Substitutions in a nanobody directed at a PDZ domain-containing protein

The starting design was a 116-residue nanobody (VHH), modelled against a sequence from a PDZ domain-containing protein of Symbiodinium.

Target sequence: MADTGRTLGEEFDVMLSGGSGKWRLGAFTFKEHNGLRIAAIHSTGALCDWNKAHPEKQVKAGDLLVEIDSQKPEGGMRGNGKELYEELLRVPRPCRLVIGAGPLHVG

Starting design: EVQLVESGGGQVETGGSLRLSCQASGSLSSLDGVAWFRQRPGKEREFVATIEIKDGSTTYGSSVKGRFTISRDNAKSTVYLQMNSLKPEDTAVYYCYAQDPRDDSWGQGTQVTVSS

The two are predicted to dock like this:
């Protein structure tokens, strides 16, 4: 099937709708200076669920998480990979993630 | 900060097997995940396999799926990579990487060489 016409670095929103209790992003990540790199997406978790529900707007390995919006009055939080990783540990759902499209890789 | 030491690398013929070990300085239960990456000659580091520590789920890179298996031994604070059906293109320095809530850590790497 044809790939999406993704432009490297182009940002798109991922809306993680709420469930009760603890949740997991479902990704292995790298902490980088400009964001949190999605190195692999697990077969379970919020990103996997998002990808199943949004086949034209999937998060892929290589993408970069650049912002988390927890709907606090301060607005969304941008930061380095360590700051974003720590925010994921405490952010409740629903929340909005801003993802920068990464390069396409042949693994 | 967790310290990681890889071992088990070496030379093997095509079709052979090796098992890599990644020993962590502390309990694995303090980590979110552990992964293996590799750097082939002239290439950037690439993802190989990962295991989520809390639920044991695994994910593999497409080039190794079906041939490599990641596993763990909590009592030894060690994560393994069993590499079967090795090919010359698997020749690389293999690195262990630990995802920690506060800081991540890389190991020093172990060389795997697969001869034709």
């Amino acid at each position: 099937m044809a790939d999406t016409g993704r432009t490297l670095g182009e940002e798109f929103d991922v809306m993680l709708s709420g469930g009760s209790g603890k949740w997991r992003l479902g990704a292995f990540t790298f902490k980088e200076h400009n964001g949190l790199r999605i190195a692999a997406i697990h077969s379970t978790g919020a990103l996997c669920d998002w990808n199943k529900a949004h086949p034209e707007k999937q998060v892929k390995a290589g993408d970069l998480l650049v912002e988390i919006d927890s709907q606090k009055p301060e607005g969304g939080m941008r930061g380095n990979g360590k700051e974003l990783y720590e925010e994921l540990l405490r952010v409740p759902r629903p929340c909005r993630l801003v993802i920068g499209a990464g390069p396409l890789h042949v693994g | 900060e967790v310290q990681l030491v890889e071992s088990g690398g070496g030379q093997v013929e095509t079709g052979g097997s090796l098992r890599l070990s990644c020993q962590a300085s502390g309990s694995l239960s303090s980590l979110d995940g552990v992964a293996w990456f590799r750097q082939r000659p002239g290439k950037e580091r690439e993802f190989v396999a990962t295991i989520e520590i809390k639920d044991g789920s695994t994910t593999y890179g497409s080039s190794v799926k079906g041939r490599f298996t990641i596993s763990r031994d909590n009592a030894k604070s060690t994560v393994y990579l069993q590499m079967n059906s090795l090919k010359p293109e698997d020749t690389a320095v293999y690195y262990c990487y630990a995802q920690d809530p506060r800081d991540d850590s890389w190991g020093q790497g172990t060389q795997v060489t697969v001869s034709s």

Residues are numbered sequentially along each chain, not by an antibody scheme. All structures, and all verdicts on whether binding rose, fell or held, came from computation rather than measurement.

The nanobody lay across a target strand bearing F28, T29, F30 and K31. Binder residues A35, F37, T50, Y97 and W106 covered the strand's aromatic rings, while CDR3 bonded to target T29 and K31. On one side, CDR2 met target loop residues R24 and H42; on the other, CDR1 and CDR3 reached Y85 in a target helix. Each mutant was made from, and compared with, the best design so far, called the parent.

1. The first mutant combined A to L at position 35 in CDR1 with P to F at position 101 in CDR3. A35 had rested against target F28, and P101 against target Y85. Following these substitutions, the complex was predicted to be less stable, and the parent was kept. No reliable binding arrangement emerged. Either larger side chain may have crowded the interface.

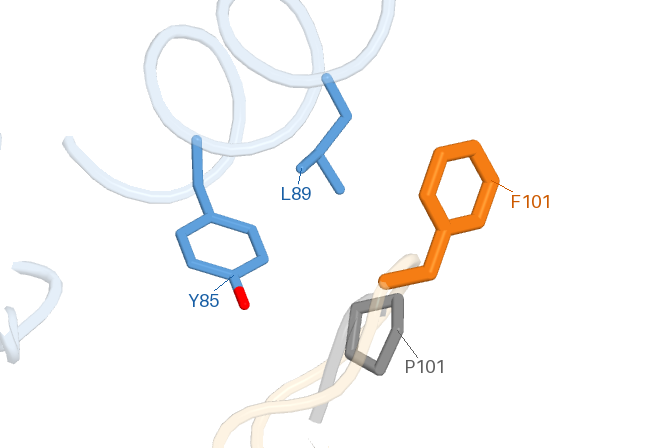
P to F at position 101 near target Y85 and L89, with the old side chain gray, the new one orange and target residues blue, as in all close-ups. Here and below, any dashes link polar atoms that lie close in one sampled model; the text follows the consensus of the predictions, so the two can differ.

2. Q to D at position 99 altered a CDR3 residue that had touched target F28 and Y85 and hydrogen-bonded to target T29, including its backbone. The mutant was classified as reducing predicted affinity and was discarded. Its placement was uncertain. In these surroundings, the shorter, charged aspartate perhaps could not replace the amide's bonds.

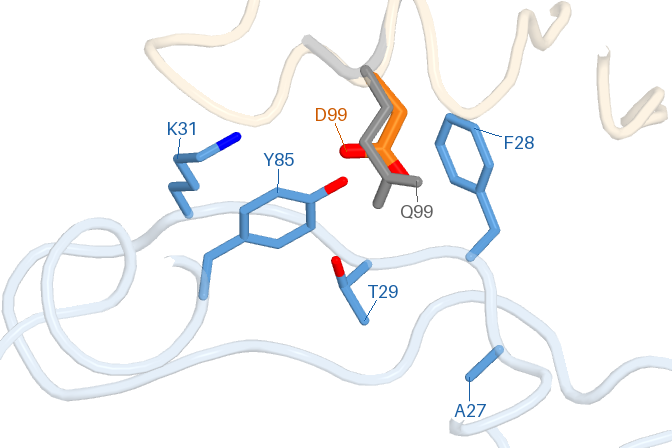
Q to D at position 99, overlaid on the parent's pose, near target F28, T29 and Y85.

3. D to E at position 100 was paired with R to S at position 102. The backbones of these CDR3 residues had bonded to target K31 and K82, respectively. The predicted call was essentially unchanged binding, so the parent stayed. E100 preserved its bond, as a main-chain contact readily can, while S102 only grazed target K31, K82 and E86. The bond to K82 seemed dispensable.

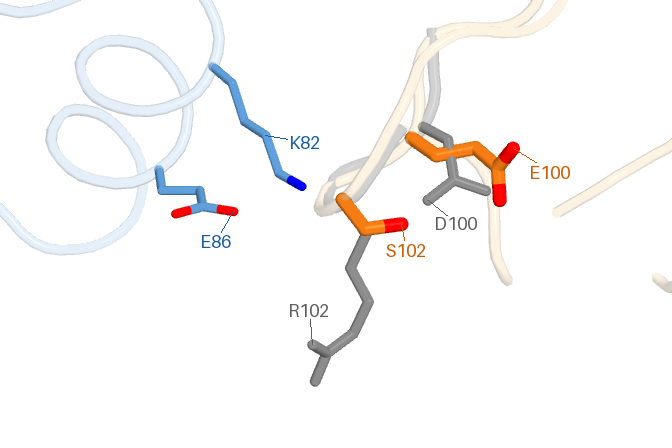
D to E at position 100 and R to S at position 102, with target K82 and E86.

4. Y to N at position 97 removed a CDR3 ring that had lain against target F28 and F30. Due to this substitution, the modelled interaction was reinforced, and the mutant became the parent. N97 scarcely reached either ring. Binder T50 gained contact with target H42, while hydrogen bonds from binder T59 to target H42 and from binder R102 to target K82 disappeared. These contacts did not explain the gain, although less bulk may have eased the fit.

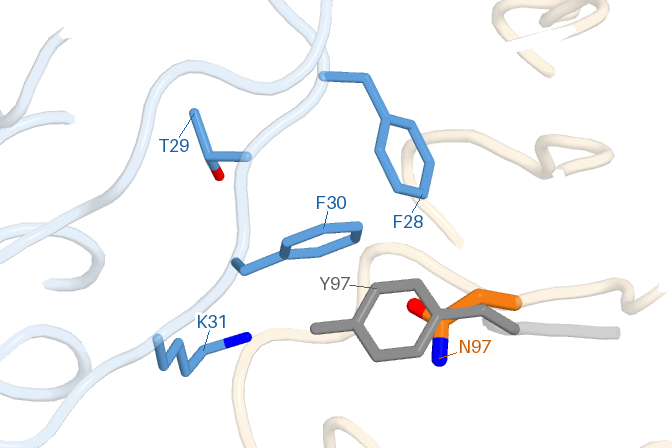
Y to N at position 97, beside target F28 and F30.

5. T to S at position 58 in CDR2 accompanied Q to L at position 99. T58 had brushed target S43; Q99 had contacted target F28 and Y85 and bonded to target T29 and the A27 backbone. In predicted binding, the mutant was far inferior to the parent and was dropped. It could not be positioned reliably. Leucine's inability to form side-chain hydrogen bonds was a plausible, though untested, cause.

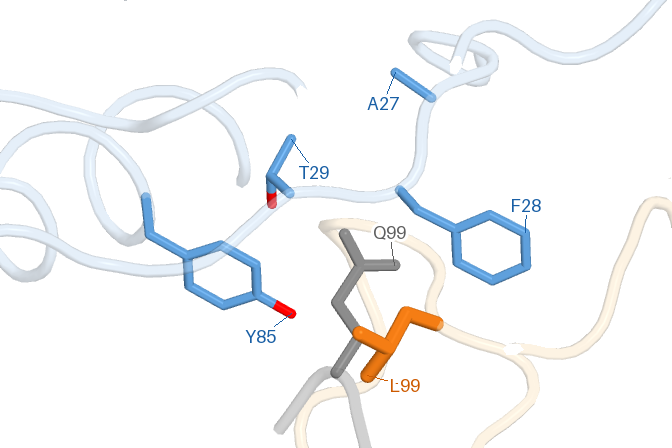
Q to L at position 99, with target A27, F28, T29 and Y85.

6. Q to P at position 99 again replaced the amide bonded to target A27 and T29, while D to N at position 103 changed a CDR3 residue with no steady target partner. The resulting complex was predicted to be much less stable, and the parent remained. No clear pose was found. Proline lacks a polar side chain and restricts the backbone, but N103 may also have contributed.

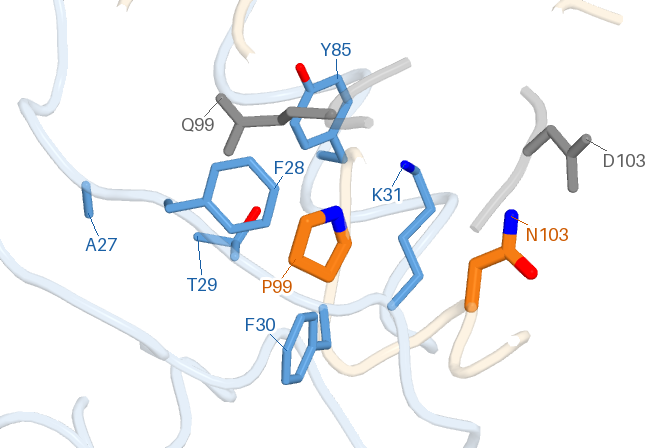
Q to P at position 99 and D to N at position 103, overlaid on the parent's pose, with target A27, F28 and T29.

7. G to L at position 33 added a side chain where CDR1 had only skimmed target F28. This substitution was classified as strongly reducing predicted affinity and was rejected. The model gave no dependable placement. A branched, nonpolar group may have fitted poorly beside polar target H42.

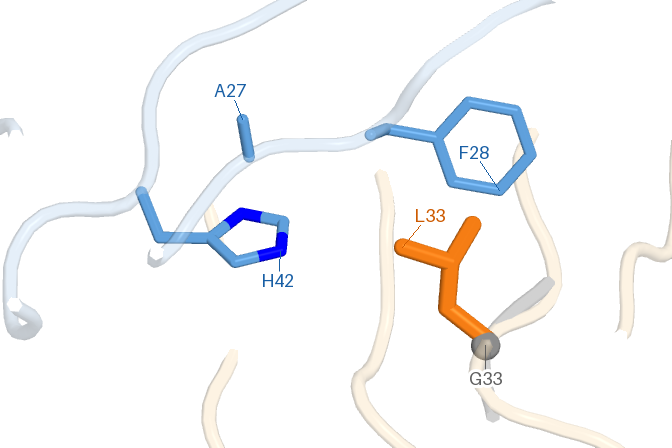
G to L at position 33, overlaid on the parent's pose, near target F28 and H42.

8. D to S at position 100 and D to N at position 104 removed two negative charges from CDR3. D100 had bonded to target K31 through its backbone, and D104 had formed a salt bridge with the same lysine. The predicted call was greatly enhanced binding, and both substitutions were carried forward. S100 kept the backbone bond, while N104 bonded to the target T29 backbone and lay against target F30. Binder N97 settled onto target F28 and F30, and binder Q99 lost contact with target Y85. A less acidic loop may have seated more easily on the strand.

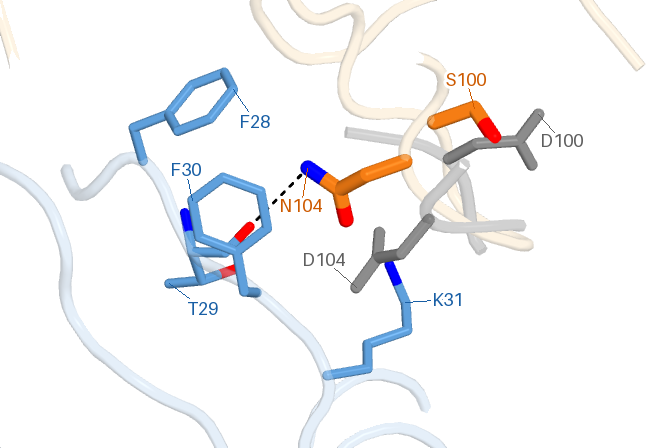
D to S at position 100 and D to N at position 104, with target T29, F30 and K31.

9. S to N at position 57 in CDR2 was combined with R to N at position 102. S57 had rested on target T44, whereas R102 had made only glancing contact with target K31 and K82. The modelled interaction was severely undermined, so the parent was retained. With no trustworthy pose, the loss could not be assigned to either site.

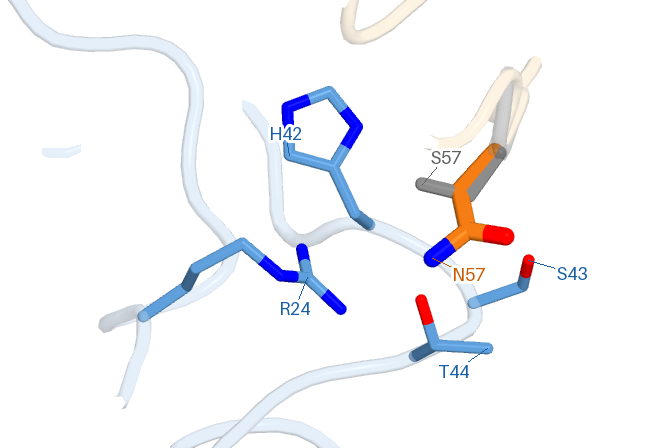
S to N at position 57, overlaid on the parent's pose, near target S43 and T44.

10. Q to E at position 99 exchanged an amide for an acid of similar size. Q99 had touched target F28 and bonded to target T29, backbone included. The mutant was expected to bind far worse than the parent and was set aside. Its orientation was unresolved. Glutamate cannot donate a side-chain hydrogen bond, and its charge may have found no partner here.

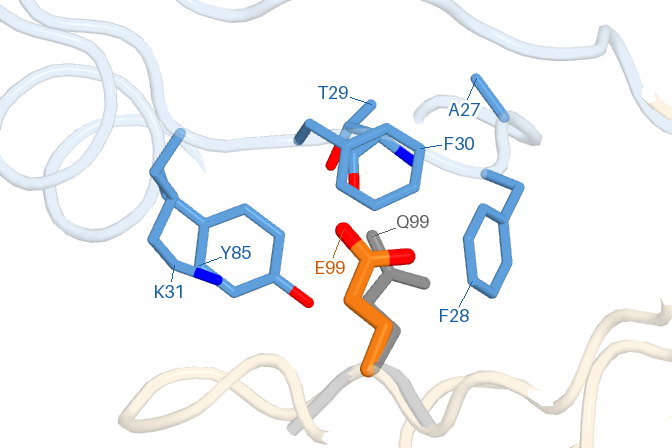
Q to E at position 99, overlaid on the parent's pose, near target F28 and T29.

11. S to R at position 57 and N to Q at position 97 lengthened residues that had contacted target T44 and target F28 and F30, respectively. Following these substitutions, predicted stability fell sharply, and neither was kept. No convincing complex formed in the model. Crowding at either site was possible.

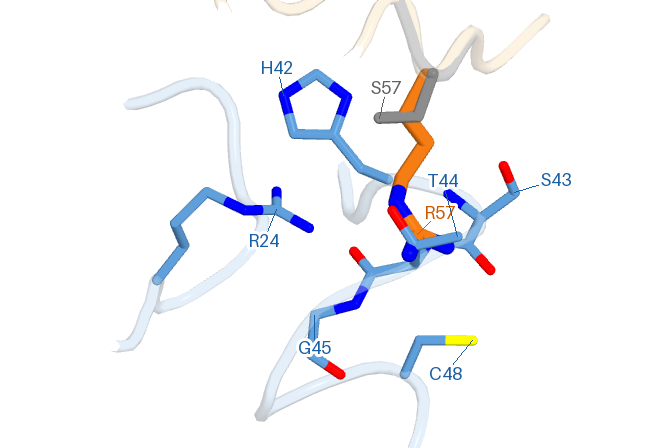
S to R at position 57, overlaid on the parent's pose, near target H42, S43 and T44.

12. T to G at position 58 came with D to L at position 103. The T58 backbone had bonded to target S43, and D103 had lain at the fringe of target K31. The mutant was classed as greatly lowering predicted affinity, leaving the parent in place. Its pose was indeterminate. Glycine may have loosened CDR2, or leucine may have disturbed CDR3.

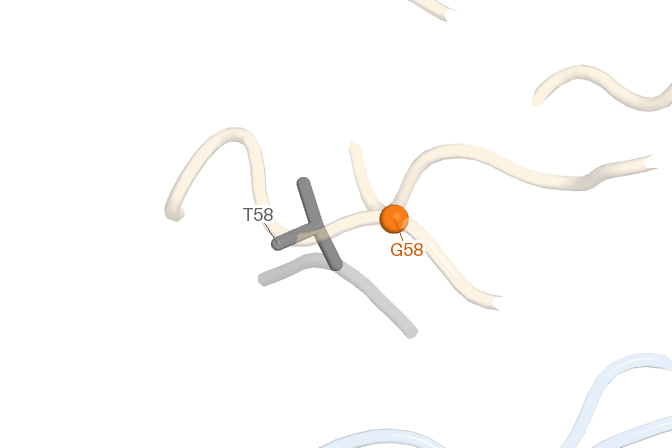
T to G at position 58, with no target residue close enough to be drawn.

13. N to D at position 104 restored the original aspartate where asparagine had engaged target F30 and the T29 backbone. The predicted call was little change in binding, and N104 was retained. D104 lay against target K31, forming a salt bridge and a bond to its backbone. Binder P101 gained contact with target Y85, and the binder R102 backbone bonded to target K31. Meanwhile, binder N97 left target F30, and binder Q99 lost its bond to the target T29 backbone. Since this reversal cost so little, S100 probably supplied most of the gain in mutant 8.

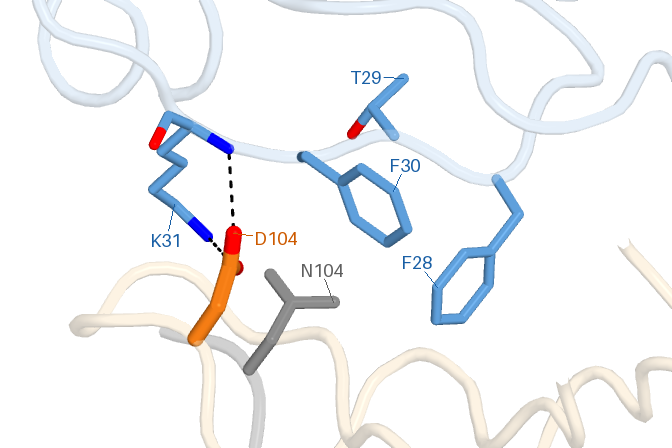
N to D at position 104, with target T29, F30 and K31.

14. G to E at position 33 was joined with Q to D at position 99. G33 had skimmed target F28, while Q99 had touched that ring and bonded to target T29. Due to this pair, the modelled interaction was strengthened, and the mutant became the parent. E33 lay against target F28 and bonded to target H42, which leucine could not have done. D99 stayed on target F28, formed a salt bridge with target K31 and bonded to target Y85. Binder N104 gained a bond to the target K31 backbone, although binder D55 lost a salt bridge with target R24. Since D99 had been unfavorable in mutant 2, its effect apparently depended on E33, the intervening substitutions, or both.

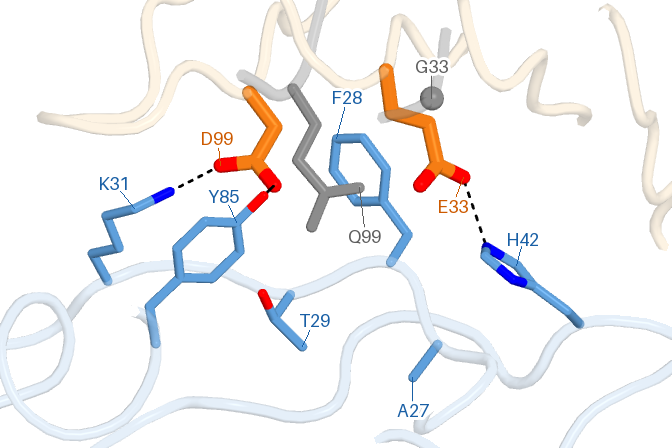
G to E at position 33 and Q to D at position 99, with target F28, K31, H42 and Y85.

15. E to V at position 52 in CDR2 accompanied R to L at position 102. E52 had formed a salt bridge with target R24 and both touched and hydrogen-bonded to target H42; R102 had grazed target K31 and K82. In predicted binding, the mutant fell far below the parent and was discarded. It had no well-defined placement. Valine could not make the acid's polar contacts, but L102 was also a possible cause.

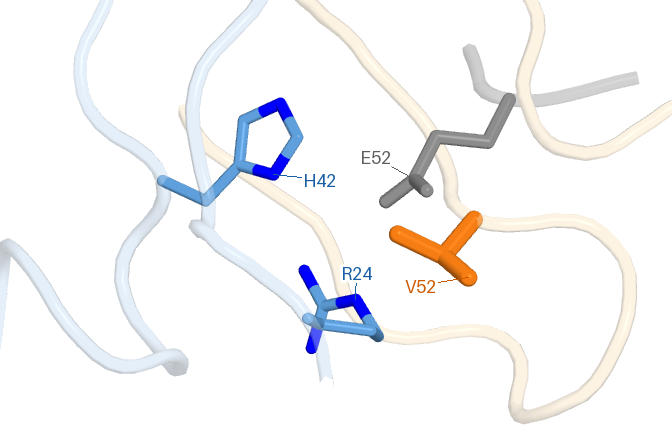
E to V at position 52, with target R24 and H42.

16. D to R at position 32 in CDR1 was paired with E to Q at position 52. D32 had bonded to target Y85, and E52 to target R24 and H42. The complex was predicted to be much less stable, so the parent stood. R32 still bonded to target Y85, but Q52 merely rested against target H42. The lost salt bridge and hydrogen bond were likely contributors, though the charge reversal at position 32 could not be excluded.

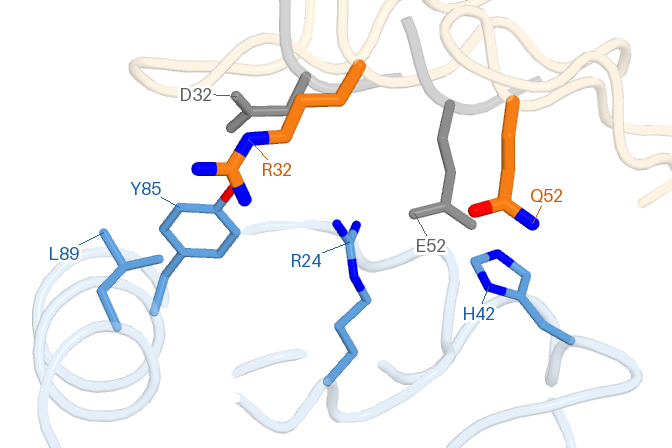
D to R at position 32 and E to Q at position 52, with target R24, H42 and Y85.

17. A to L at position 35, now made alone, enlarged a residue that had sat against target F28. It was classified as strongly reducing predicted affinity and was not adopted. As in mutant 1, no reliable pose emerged. The space against the ring probably accommodated a methyl group but not leucine.

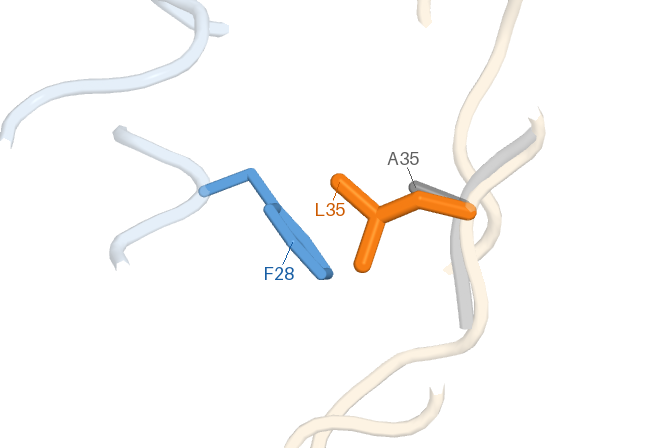
A to L at position 35, overlaid on the parent's pose, beside target F28.

18. R to L at position 102, also made alone, replaced an arginine in marginal contact with target K31 and K82. The predicted call was much weaker binding, and the parent was kept. The mutant's placement was uncertain, and those faint contacts did not explain the loss. Serine had been tolerated in mutant 3, so leucine may have upset the loop's shape or solvation. This substitution could by itself have accounted for the result of mutant 15.

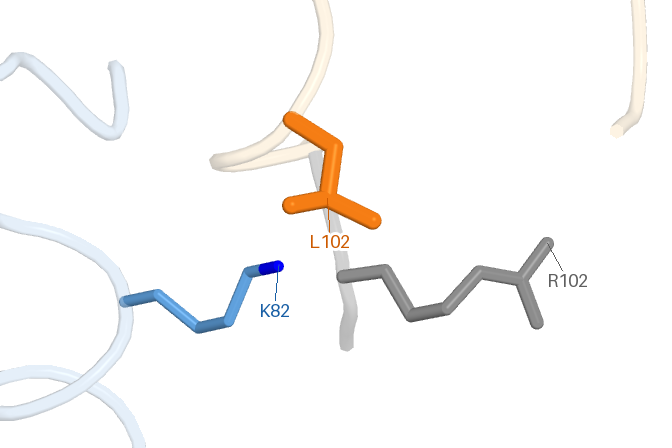
R to L at position 102, overlaid on the parent's pose, near target K82.

The best design overall was mutant 14, which carried E33, N97, D99, S100 and N104. It had a confidently modelled interface and was predicted to bind far better than the starting design.

Final design: EVQLVESGGGQVETGGSLRLSCQASGSLSSLDEVAWFRQRPGKEREFVATIEIKDGSTTYGSSVKGRFTISRDNAKSTVYLQMNSLKPEDTAVYYCNADSPRDNSWGQGTQVTVSS

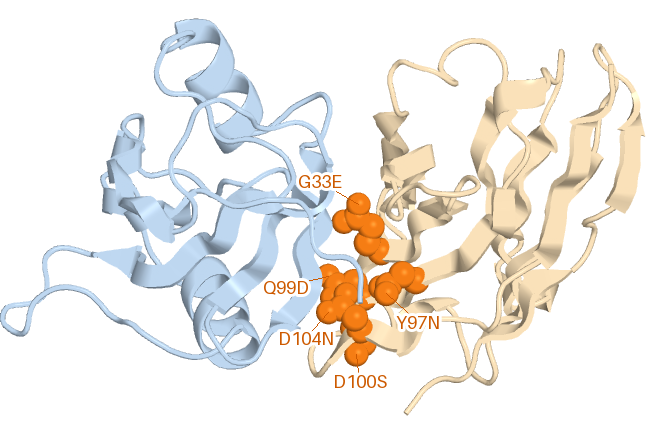
The whole final complex, with the target pale blue, the binder pale orange and side chains that differ from the start as orange spheres.

For this target, the predictions favored close, uncrowded coverage of F28 and F30. The binder supplied this with aromatic F37 and W106 alongside small A35 and compact N97, while its F47 covered target A40. Around that core, the preferred contacts were polar: binder E52 with target R24 and H42, binder E33 with target H42, binder D32 with target Y85, and binder D99 with target K31 and Y85. Position 99 was sensitive to context, and aspartate was favored only in combination with the other substitutions. Along the target strand, serine suited binder position 100, and either asparagine or aspartate served at 104.

The predictions argued against leucine at binder positions 33, 35 and 102, tyrosine at 97, and glutamate at 99. Mutants that placed nonpolar residues at 99, removed the acid at 52, enlarged S57 or replaced T58 also fared poorly, although each carried a second substitution that may have shared responsibility.